Researcher: The target is a CARD domain-containing protein from Ignisphaera aggregans, possibly just one domain of it: MVKRKRDRLSILFDILKALSEEPQNPTKLAVLVNMPYDRLKKILDELVEKGLLQYEEQGRVRIYSLSKDGCKVYEELRRVRKVLQDYGLLD

The starting design is an 85-residue minibinder: QEPSEEEKREVLARLFRHYYRLFVRSLRRNGRRSRAAVRSFIAFLFIMEVALDFDEDFLKELAREEGDDDVREDYYDYRRFWISQ

Predicted complex (target, then binder):
Amino acid sequence: MVKRKRDRLSILFDILKALSEEPQNPTKLAVLVNMPYDRLKKILDELVEKGLLQYEEQGRVRIYSLSKDGCKVYEELRRVRKVLQDYGLLD
Amino acid sequence: QEPSEEEKREVLARLFRHYYRLFVRSLRRNGRRSRAAVRSFIAFLFIMEVALDFDEDFLKELAREEGDDDVREDYYDYRRFWISQ
Repeated sequence: MVKRKRDRLSILFDILKALSEEPQNPTKLAVLVNMPYDRLKKILDELVEKGLLQYEEQGRVRIYSLSKDGCKVYEELRRVRKVLQDYGLLD
Repeated sequence: QEPSEEEKREVLARLFRHYYRLFVRSLRRNGRRSRAAVRSFIAFLFIMEVALDFDEDFLKELAREEGDDDVREDYYDYRRFWISQ
């Protein structure tokens, strides 16, 4: 039996949603999205490489935020999710 | 009142076609690594995952109807990259 854990797309949406509210360090972000830090760090690196996130160094800590393209992705996903929710296809 | 299964299929097909075609357009205009292609592809993958959970045979039908073999290869490269690598 294949058990579908929280898929990467749901995790992506949660990350974008959290960062749409305010910039975050990765330790706090890991708590907000309920994910082990090491796994989150790899995803964040990927999202920066793809241009959806950006970060600033503040001391020894990176503070992540949505890039302009990341905001556009989040807004599009919100709209799609809303339609799917309205039709009972997504909780 | 809950939407019927037919209504659910119709909205999934419409969203699938819309975002697939937007993705194809972005690939052809902007290239495989463009941020516009990434944006449209991510929305498309959400629809694919929802359709898979709803009715896998229906998803296969949708994918068969829309696929151009060359564009389909680009789709699978993107899918592998964003889903379960």

How does it sit on the target?

Modeller: Every structure and binding outcome here is a computed prediction, not a laboratory measurement. The binder's helix 2 lies across a largely hydrophobic surface formed by the target's Leu9, Leu52, Val73, Leu77, Val80, Leu84 and Leu89, and makes a salt bridge to its Asp69. Helix 1 runs alongside, from the target's Tyr87 to its Glu76. Helix 4 rests near the target's Lys50.

Researcher: Take Pro3Ala. This loop proline lies against the target's Tyr87. How is the variant predicted to fare against the starting design?

Modeller: About equally. Alanine still meets the tyrosine, so the proline ring seems unnecessary for that contact. The starting sequence remains the working design.

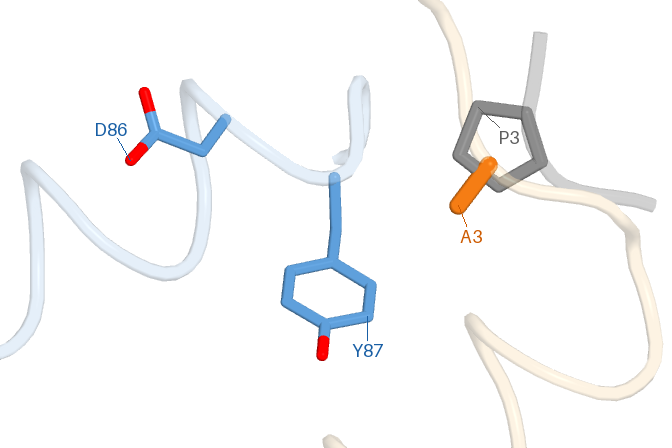
Pro3Ala beside the target's Asp86 and Tyr87, with the old side chain gray, the new one orange and target residues blue. In every panel, a dashed line is a polar contact in that particular model; a bond that most other predictions lack is treated as absent in the text.

Researcher: Val50, in helix 2, touches the target's Leu84 and Leu89. Is Val50Leu predicted to be a worse binder?

Modeller: Yes, and it is set aside. Leucine keeps the target's Leu84 but loses Leu89. Both side chains are hydrophobic, so shape is the likely issue: the shorter valine may fit between those leucines more neatly.

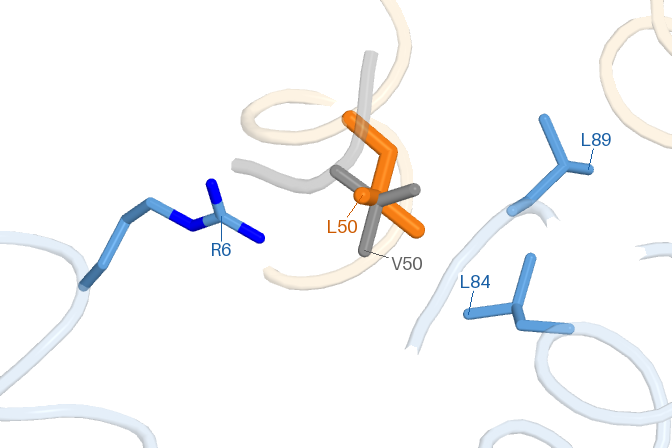
Val50Leu with the target's Arg6, Leu84 and Leu89.

Researcher: In Leu12Gly/Glu49Lys, the binder's Leu12 in helix 1 starts against the target's Leu89, and Glu49 in helix 2 against its Leu9. What is the expected affinity change?

Modeller: A decrease, so neither is kept. Lys49 gains a salt bridge to the target's Asp7 and a hydrogen bond to its Ser10. But glycine hardly reaches the target's Leu89, and the binder's Val50 and Phe54 lose it too. The new polar bonds may not repay the disturbed packing, though either change could be responsible.

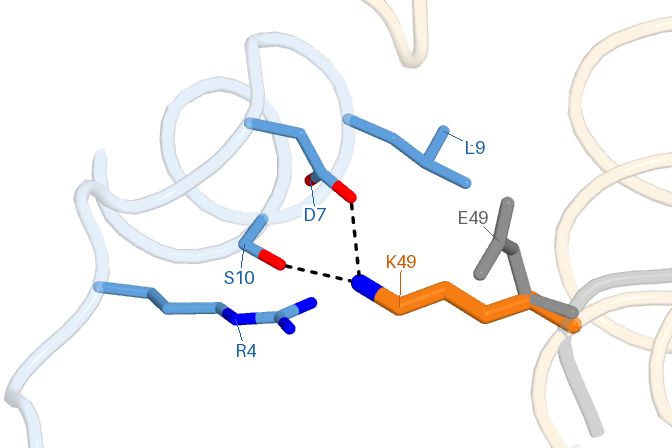
Glu49Lys with the target's Arg4, Asp7, Leu9 and Ser10.

Researcher: Leu15Lys/Tyr19Lys alters helix 1. Leu15 touches the target's Leu84, while Tyr19 lies on its Val80 and hydrogen-bonds to its Glu76. How does this fare in the predictions?

Modeller: Far worse, and it is dropped. No reliable bound arrangement emerges, so there are no new contacts to read. Adding positive charges beside a hydrophobic patch, near the target's Arg79, is a plausible cause.

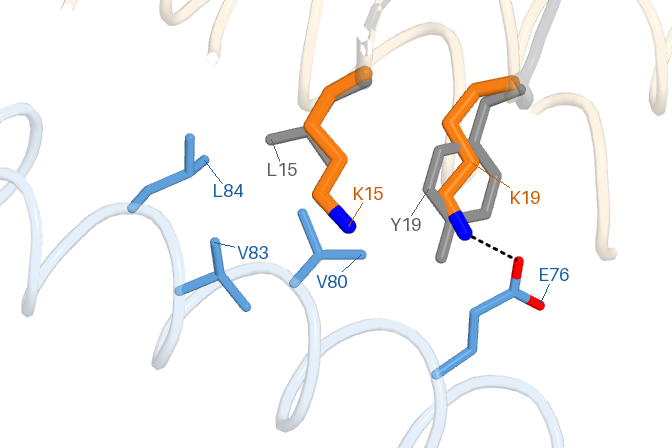
Leu15Lys/Tyr19Lys with the target's Glu76, Val80, Val83 and Leu84.

Researcher: Ala43, in helix 2, only grazes the target's Glu76, Leu77 and Val80. Does Ala43Val make for weaker predicted binding?

Modeller: No, stronger, and it becomes the working design. Valine settles against the target's Glu76 and Leu77. The binder's Phe46 adds contact with the target's Val80 and Leu84, although Ile42 loses some packing. The extra methyl groups probably fill space that alanine leaves empty.

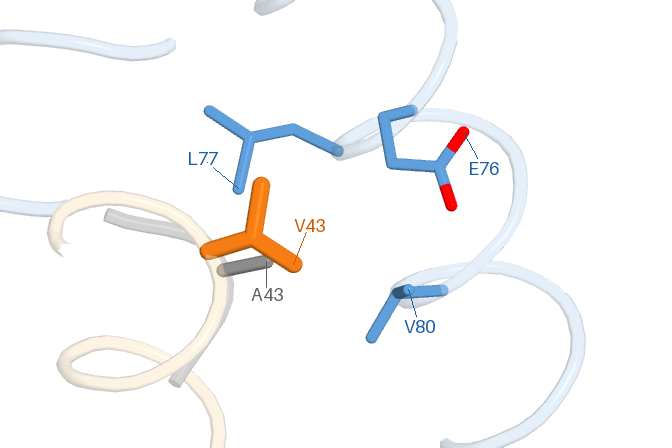
Ala43Val with the target's Glu76, Leu77 and Val80.

Researcher: Consider Glu7Gln/Phe54Lys. Glu7 in helix 1 just brushes the target's Tyr87, and Phe54 in helix 2 rests on its Leu89. What should happen to affinity?

Modeller: It is predicted to fall, so the working design stands. Gln7 stays marginal, and Lys54 still reaches the target's Leu89. A flexible, charged chain may cover that leucine less well than an aromatic ring, but the changes are not separated.

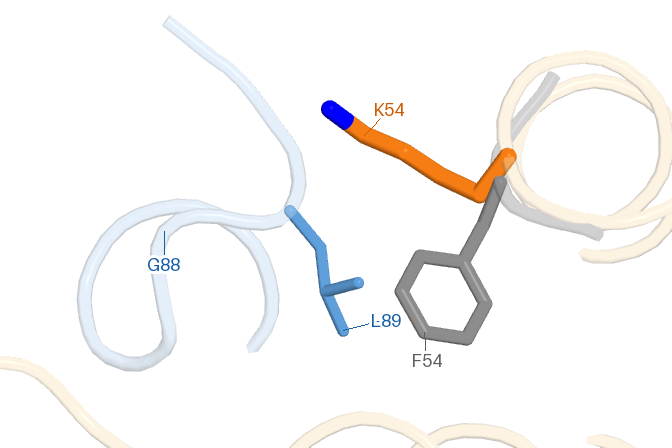
Phe54Lys with the target's Gly88 and Leu89.

Researcher: For Asp53Arg/Ile83Phe, Asp53 in helix 2 has no lasting target contact, and Ile83 in helix 4 skims the target's Arg8. How is the pair expected to compare with the working design?

Modeller: About level, and it is not adopted. Arg53 forms a salt bridge with the target's Asp7, and Phe83 lies against its Arg8 with a backbone hydrogen bond. Such contacts at the rim may gain little because they compete with water.

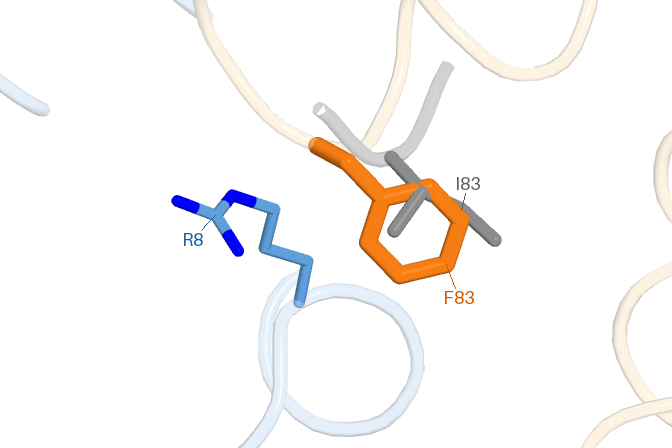
Ile83Phe with the target's Arg8.

Researcher: In Leu15Ser/Glu49Leu, Leu15 begins on the target's Leu84. Glu49 touches its Leu9 and sits near the like charge of its Asp7. Is modelled binding worse?

Modeller: Yes, much worse, so both are discarded. Serine makes no stable contact, Leu49 scarcely touches the target's Lys5, Arg6 and Leu9, and the binder's Phe46 slips off the target's Leu84. Lost packing at either position may outweigh any relief of charge repulsion.

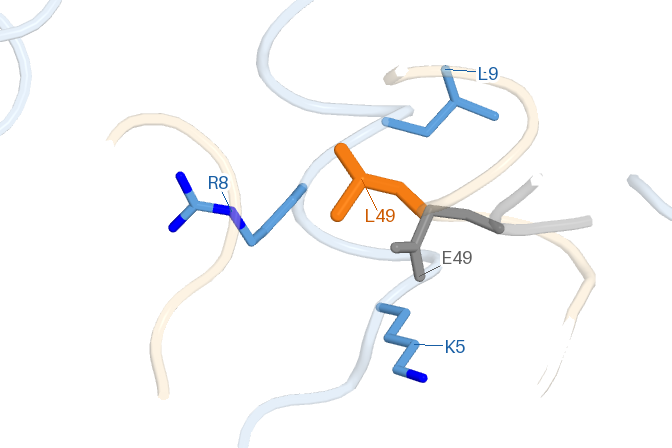
Glu49Leu with the target's Lys5, Arg8 and Leu9.

Researcher: Val43Ala/Ile47Thr is in helix 2, where Val43 meets the target's Glu76 and Leu77, and Ile47 its Val80. Which way is affinity expected to move?

Modeller: Down, so Val43 and Ile47 stay. Both replacements only graze those partners. That agrees with the earlier preference for valine at 43, and leaves the threonine's own cost uncertain.

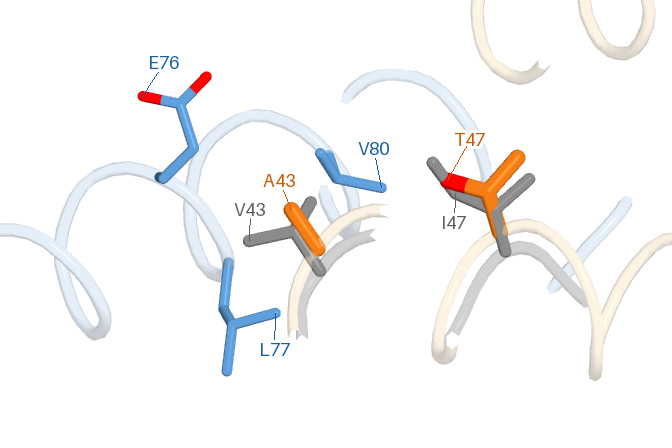
Val43Ala/Ile47Thr with the target's Glu76, Leu77 and Val80.

Researcher: Ser84, in the binder's helix 4, has no regular partner on the target. How does Ser84Asp fare in the model?

Modeller: Much the same, and serine stays. Aspartate finds no partner either, so its charge probably just faces solvent.

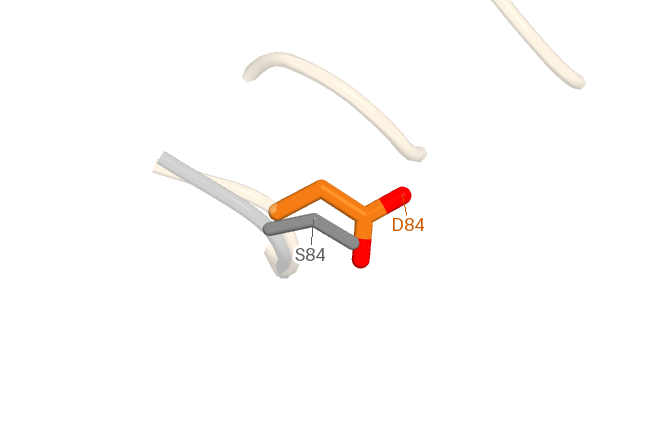
Ser84Asp, with no target residue close enough to be drawn.

Researcher: Leu45Arg/Phe46Met is also in helix 2. Leu45 touches the target's Leu9, and Phe46 sits among its Leu9, Leu77, Val80, Arg81, Leu84 and Leu90. Is the variant a poorer binder by prediction?

Modeller: No, a better one, and both changes enter the working design. Arg45 still lies against the target's Leu9, and Met46 keeps its Leu9, Leu77, Arg81 and Leu84. The binder's Ile42 regains the target's Val73 and Leu77, and Val43 reaches its Val80, though Arg35 loses its salt bridge. Flexible methionine may let the helix seat more closely, but the credit belongs to the pair.

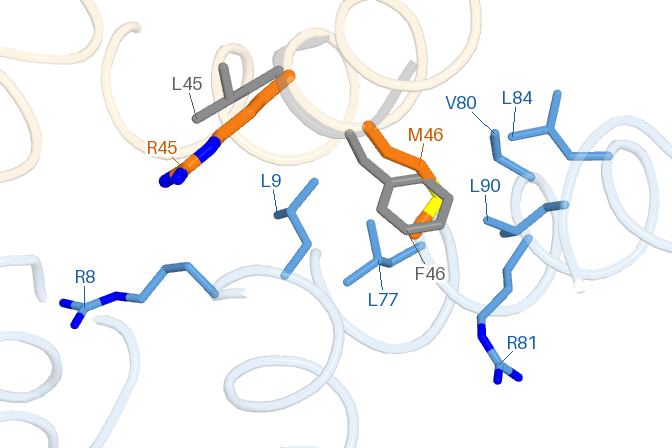
Leu45Arg/Phe46Met with the target's Arg8, Leu9, Leu77, Val80, Arg81, Leu84 and Leu90.

Researcher: In Ile42Val/Gln85Lys, Ile42 of helix 2 contacts the target's Leu12, Leu52, Val73 and Leu77, while the terminal Gln85 brushes its Glu46 and Lys50. What affinity change is expected?

Modeller: None to speak of, so neither is carried forward. Valine gives up only the target's Leu52, and Lys85 has no persistent contact. The smaller branched side chain appears to be enough.

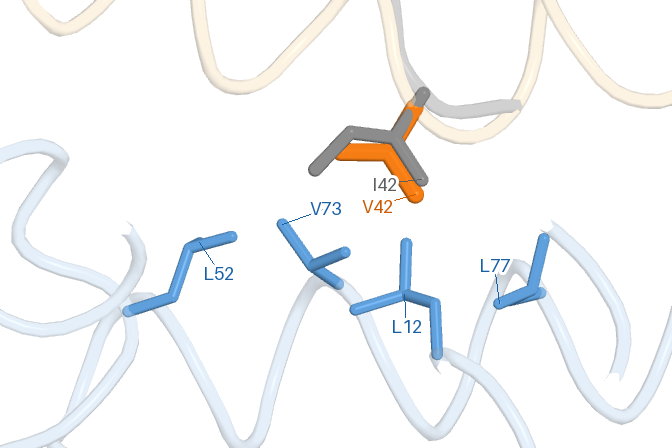
Ile42Val with the target's Leu12, Leu52, Val73 and Leu77.

Researcher: Now take Leu15Glu/Glu49Asp. Leu15 rests on the target's Leu84, and Glu49 no longer has a steady partner. How is this predicted to fare?

Modeller: About equally, leaving the working design unchanged. Asp49 stays unengaged. Glu15 forms a salt bridge with the target's Arg79, and the binder's Tyr19 moves its hydrogen bond from the target's Glu76 to that arginine. These bonds may offset the lost packing, which the earlier serine or lysine at 15 could not do by charge pairing. Those variants had different accompanying changes, so the comparison is tentative.

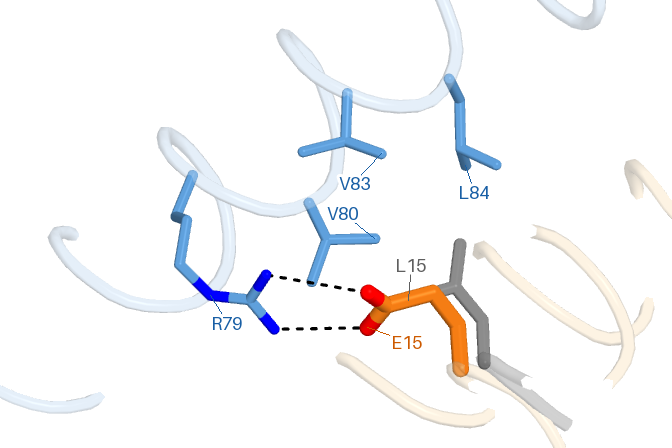
Leu15Glu with the target's Arg79, Val80, Val83 and Leu84.

Researcher: With Tyr19Ala/Ile42Val, Tyr19 starts on the target's Glu76 and Val80, and Ile42 on its Leu12, Leu52, Val73 and Leu77. Is binding expected to suffer?

Modeller: No, it is about the same, and the pair is not kept. Ala19 loses touch with the target, and Val42 retains the target's Val73 and Leu77. The tyrosine seems dispensable here despite its hydrogen bond, so its removal alone is an unlikely explanation for the Leu15Lys/Tyr19Lys result.

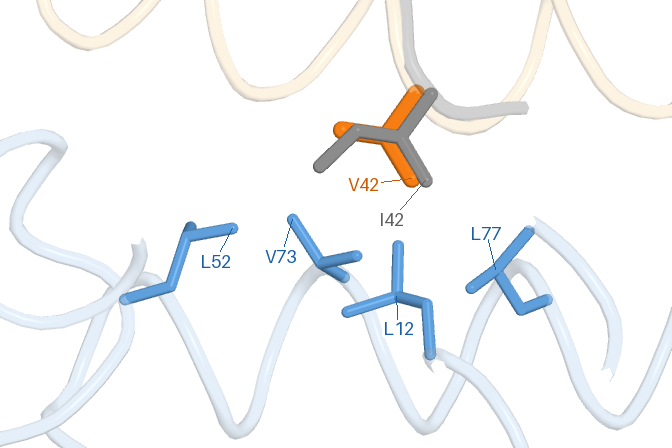
Ile42Val, from the Tyr19Ala/Ile42Val variant, with the target's Leu12, Leu52, Val73 and Leu77.

Researcher: Trp82Ile/Ile83Ser is in helix 4. Trp82 leans on the target's Lys50 with a backbone hydrogen bond, and Ile83 skims its Glu46. What is the predicted effect on affinity?

Modeller: An increase, making this the working design. Ile82 hardly touches the target's Lys50, Ser83 has no settled contact, and helix 2 loses a little packing. The contacts do not explain the gain.

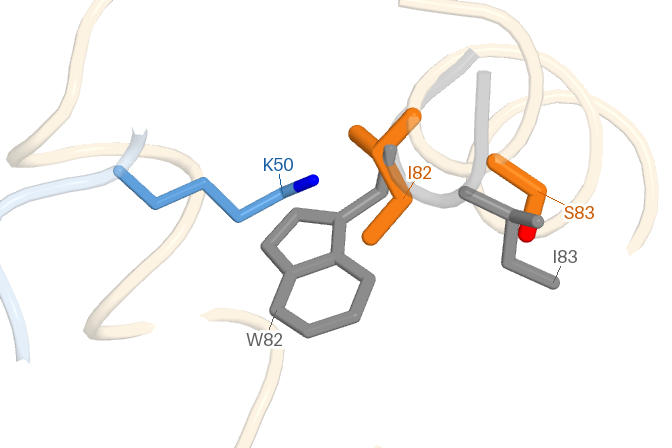
Trp82Ile/Ile83Ser with the target's Lys50.

Researcher: For Arg45Leu/Met46Ile, Arg45 now lies against the target's Arg8, and Met46 among its Leu9, Leu77, Val80, Arg81 and Leu84. How does the variant fare by prediction?

Modeller: Far worse, and it is rejected. Leu45 returns to the target's Leu9, while Ile46 loses its Leu77 and Val80. The binder's Arg35 and Arg39 also shed contacts. Isoleucine branches near the backbone and may lack the reach of methionine or phenylalanine, although the change at 45 could contribute.

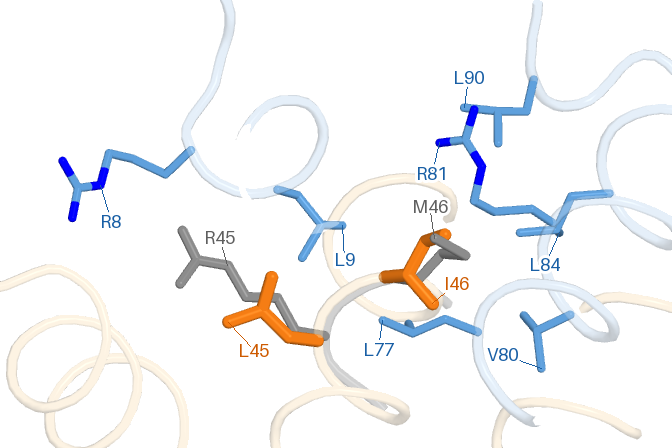
Arg45Leu/Met46Ile with the target's Arg8, Leu9, Leu77, Val80, Arg81, Leu84 and Leu90.

Researcher: Which design comes out best overall?

Modeller: The one carrying Ala43Val/Leu45Arg/Phe46Met/Trp82Ile/Ile83Ser. It is predicted to bind far better than the starting design, with a confidently modelled interface: QEPSEEEKREVLARLFRHYYRLFVRSLRRNGRRSRAAVRSFIVFRMIMEVALDFDEDFLKELAREEGDDDVREDYYDYRRFISSQ

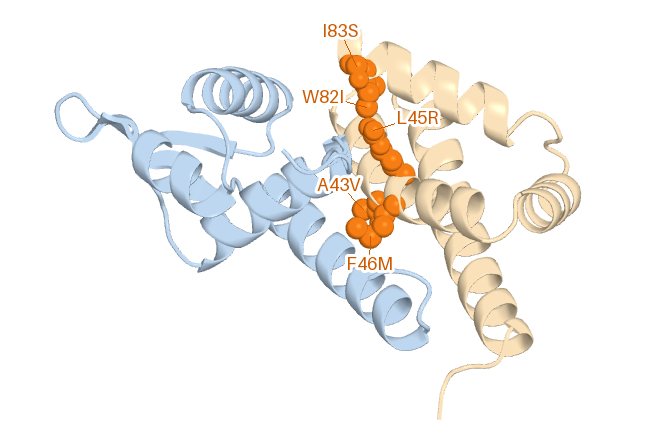
The final complex, with the target pale blue, the binder pale orange and side chains that differ from the start as orange spheres.

Researcher: What does this target want from a binder?

Modeller: The predictions favor a closely fitted helix 2 over the target's Leu9, Leu77, Val80, Leu84 and Leu89. On the binder, that means isoleucine or valine at 42, valine at 43 and 50, and methionine at 46 paired with arginine at 45. Ile47 and Phe54 look worth keeping, on evidence from paired changes. Arg39 supplies a salt bridge to the target's Asp69.

Helix 1 supports this with leucine at 15, or glutamate that can pair with the target's Arg79. Positions 3, 19 and 84 appear more forgiving, and helix 4 does better with Ile82 and Ser83 together than with the bulkier originals.

The predictions disfavor alanine at 43, leucine at 50, and the pairs Leu45/Ile46, Lys15/Lys19, Ser15/Leu49, Gly12/Lys49 and Gln7/Lys54. The variants that add salt bridges at the rim bring no predicted gain, so the fit of the hydrophobic center deserves attention first.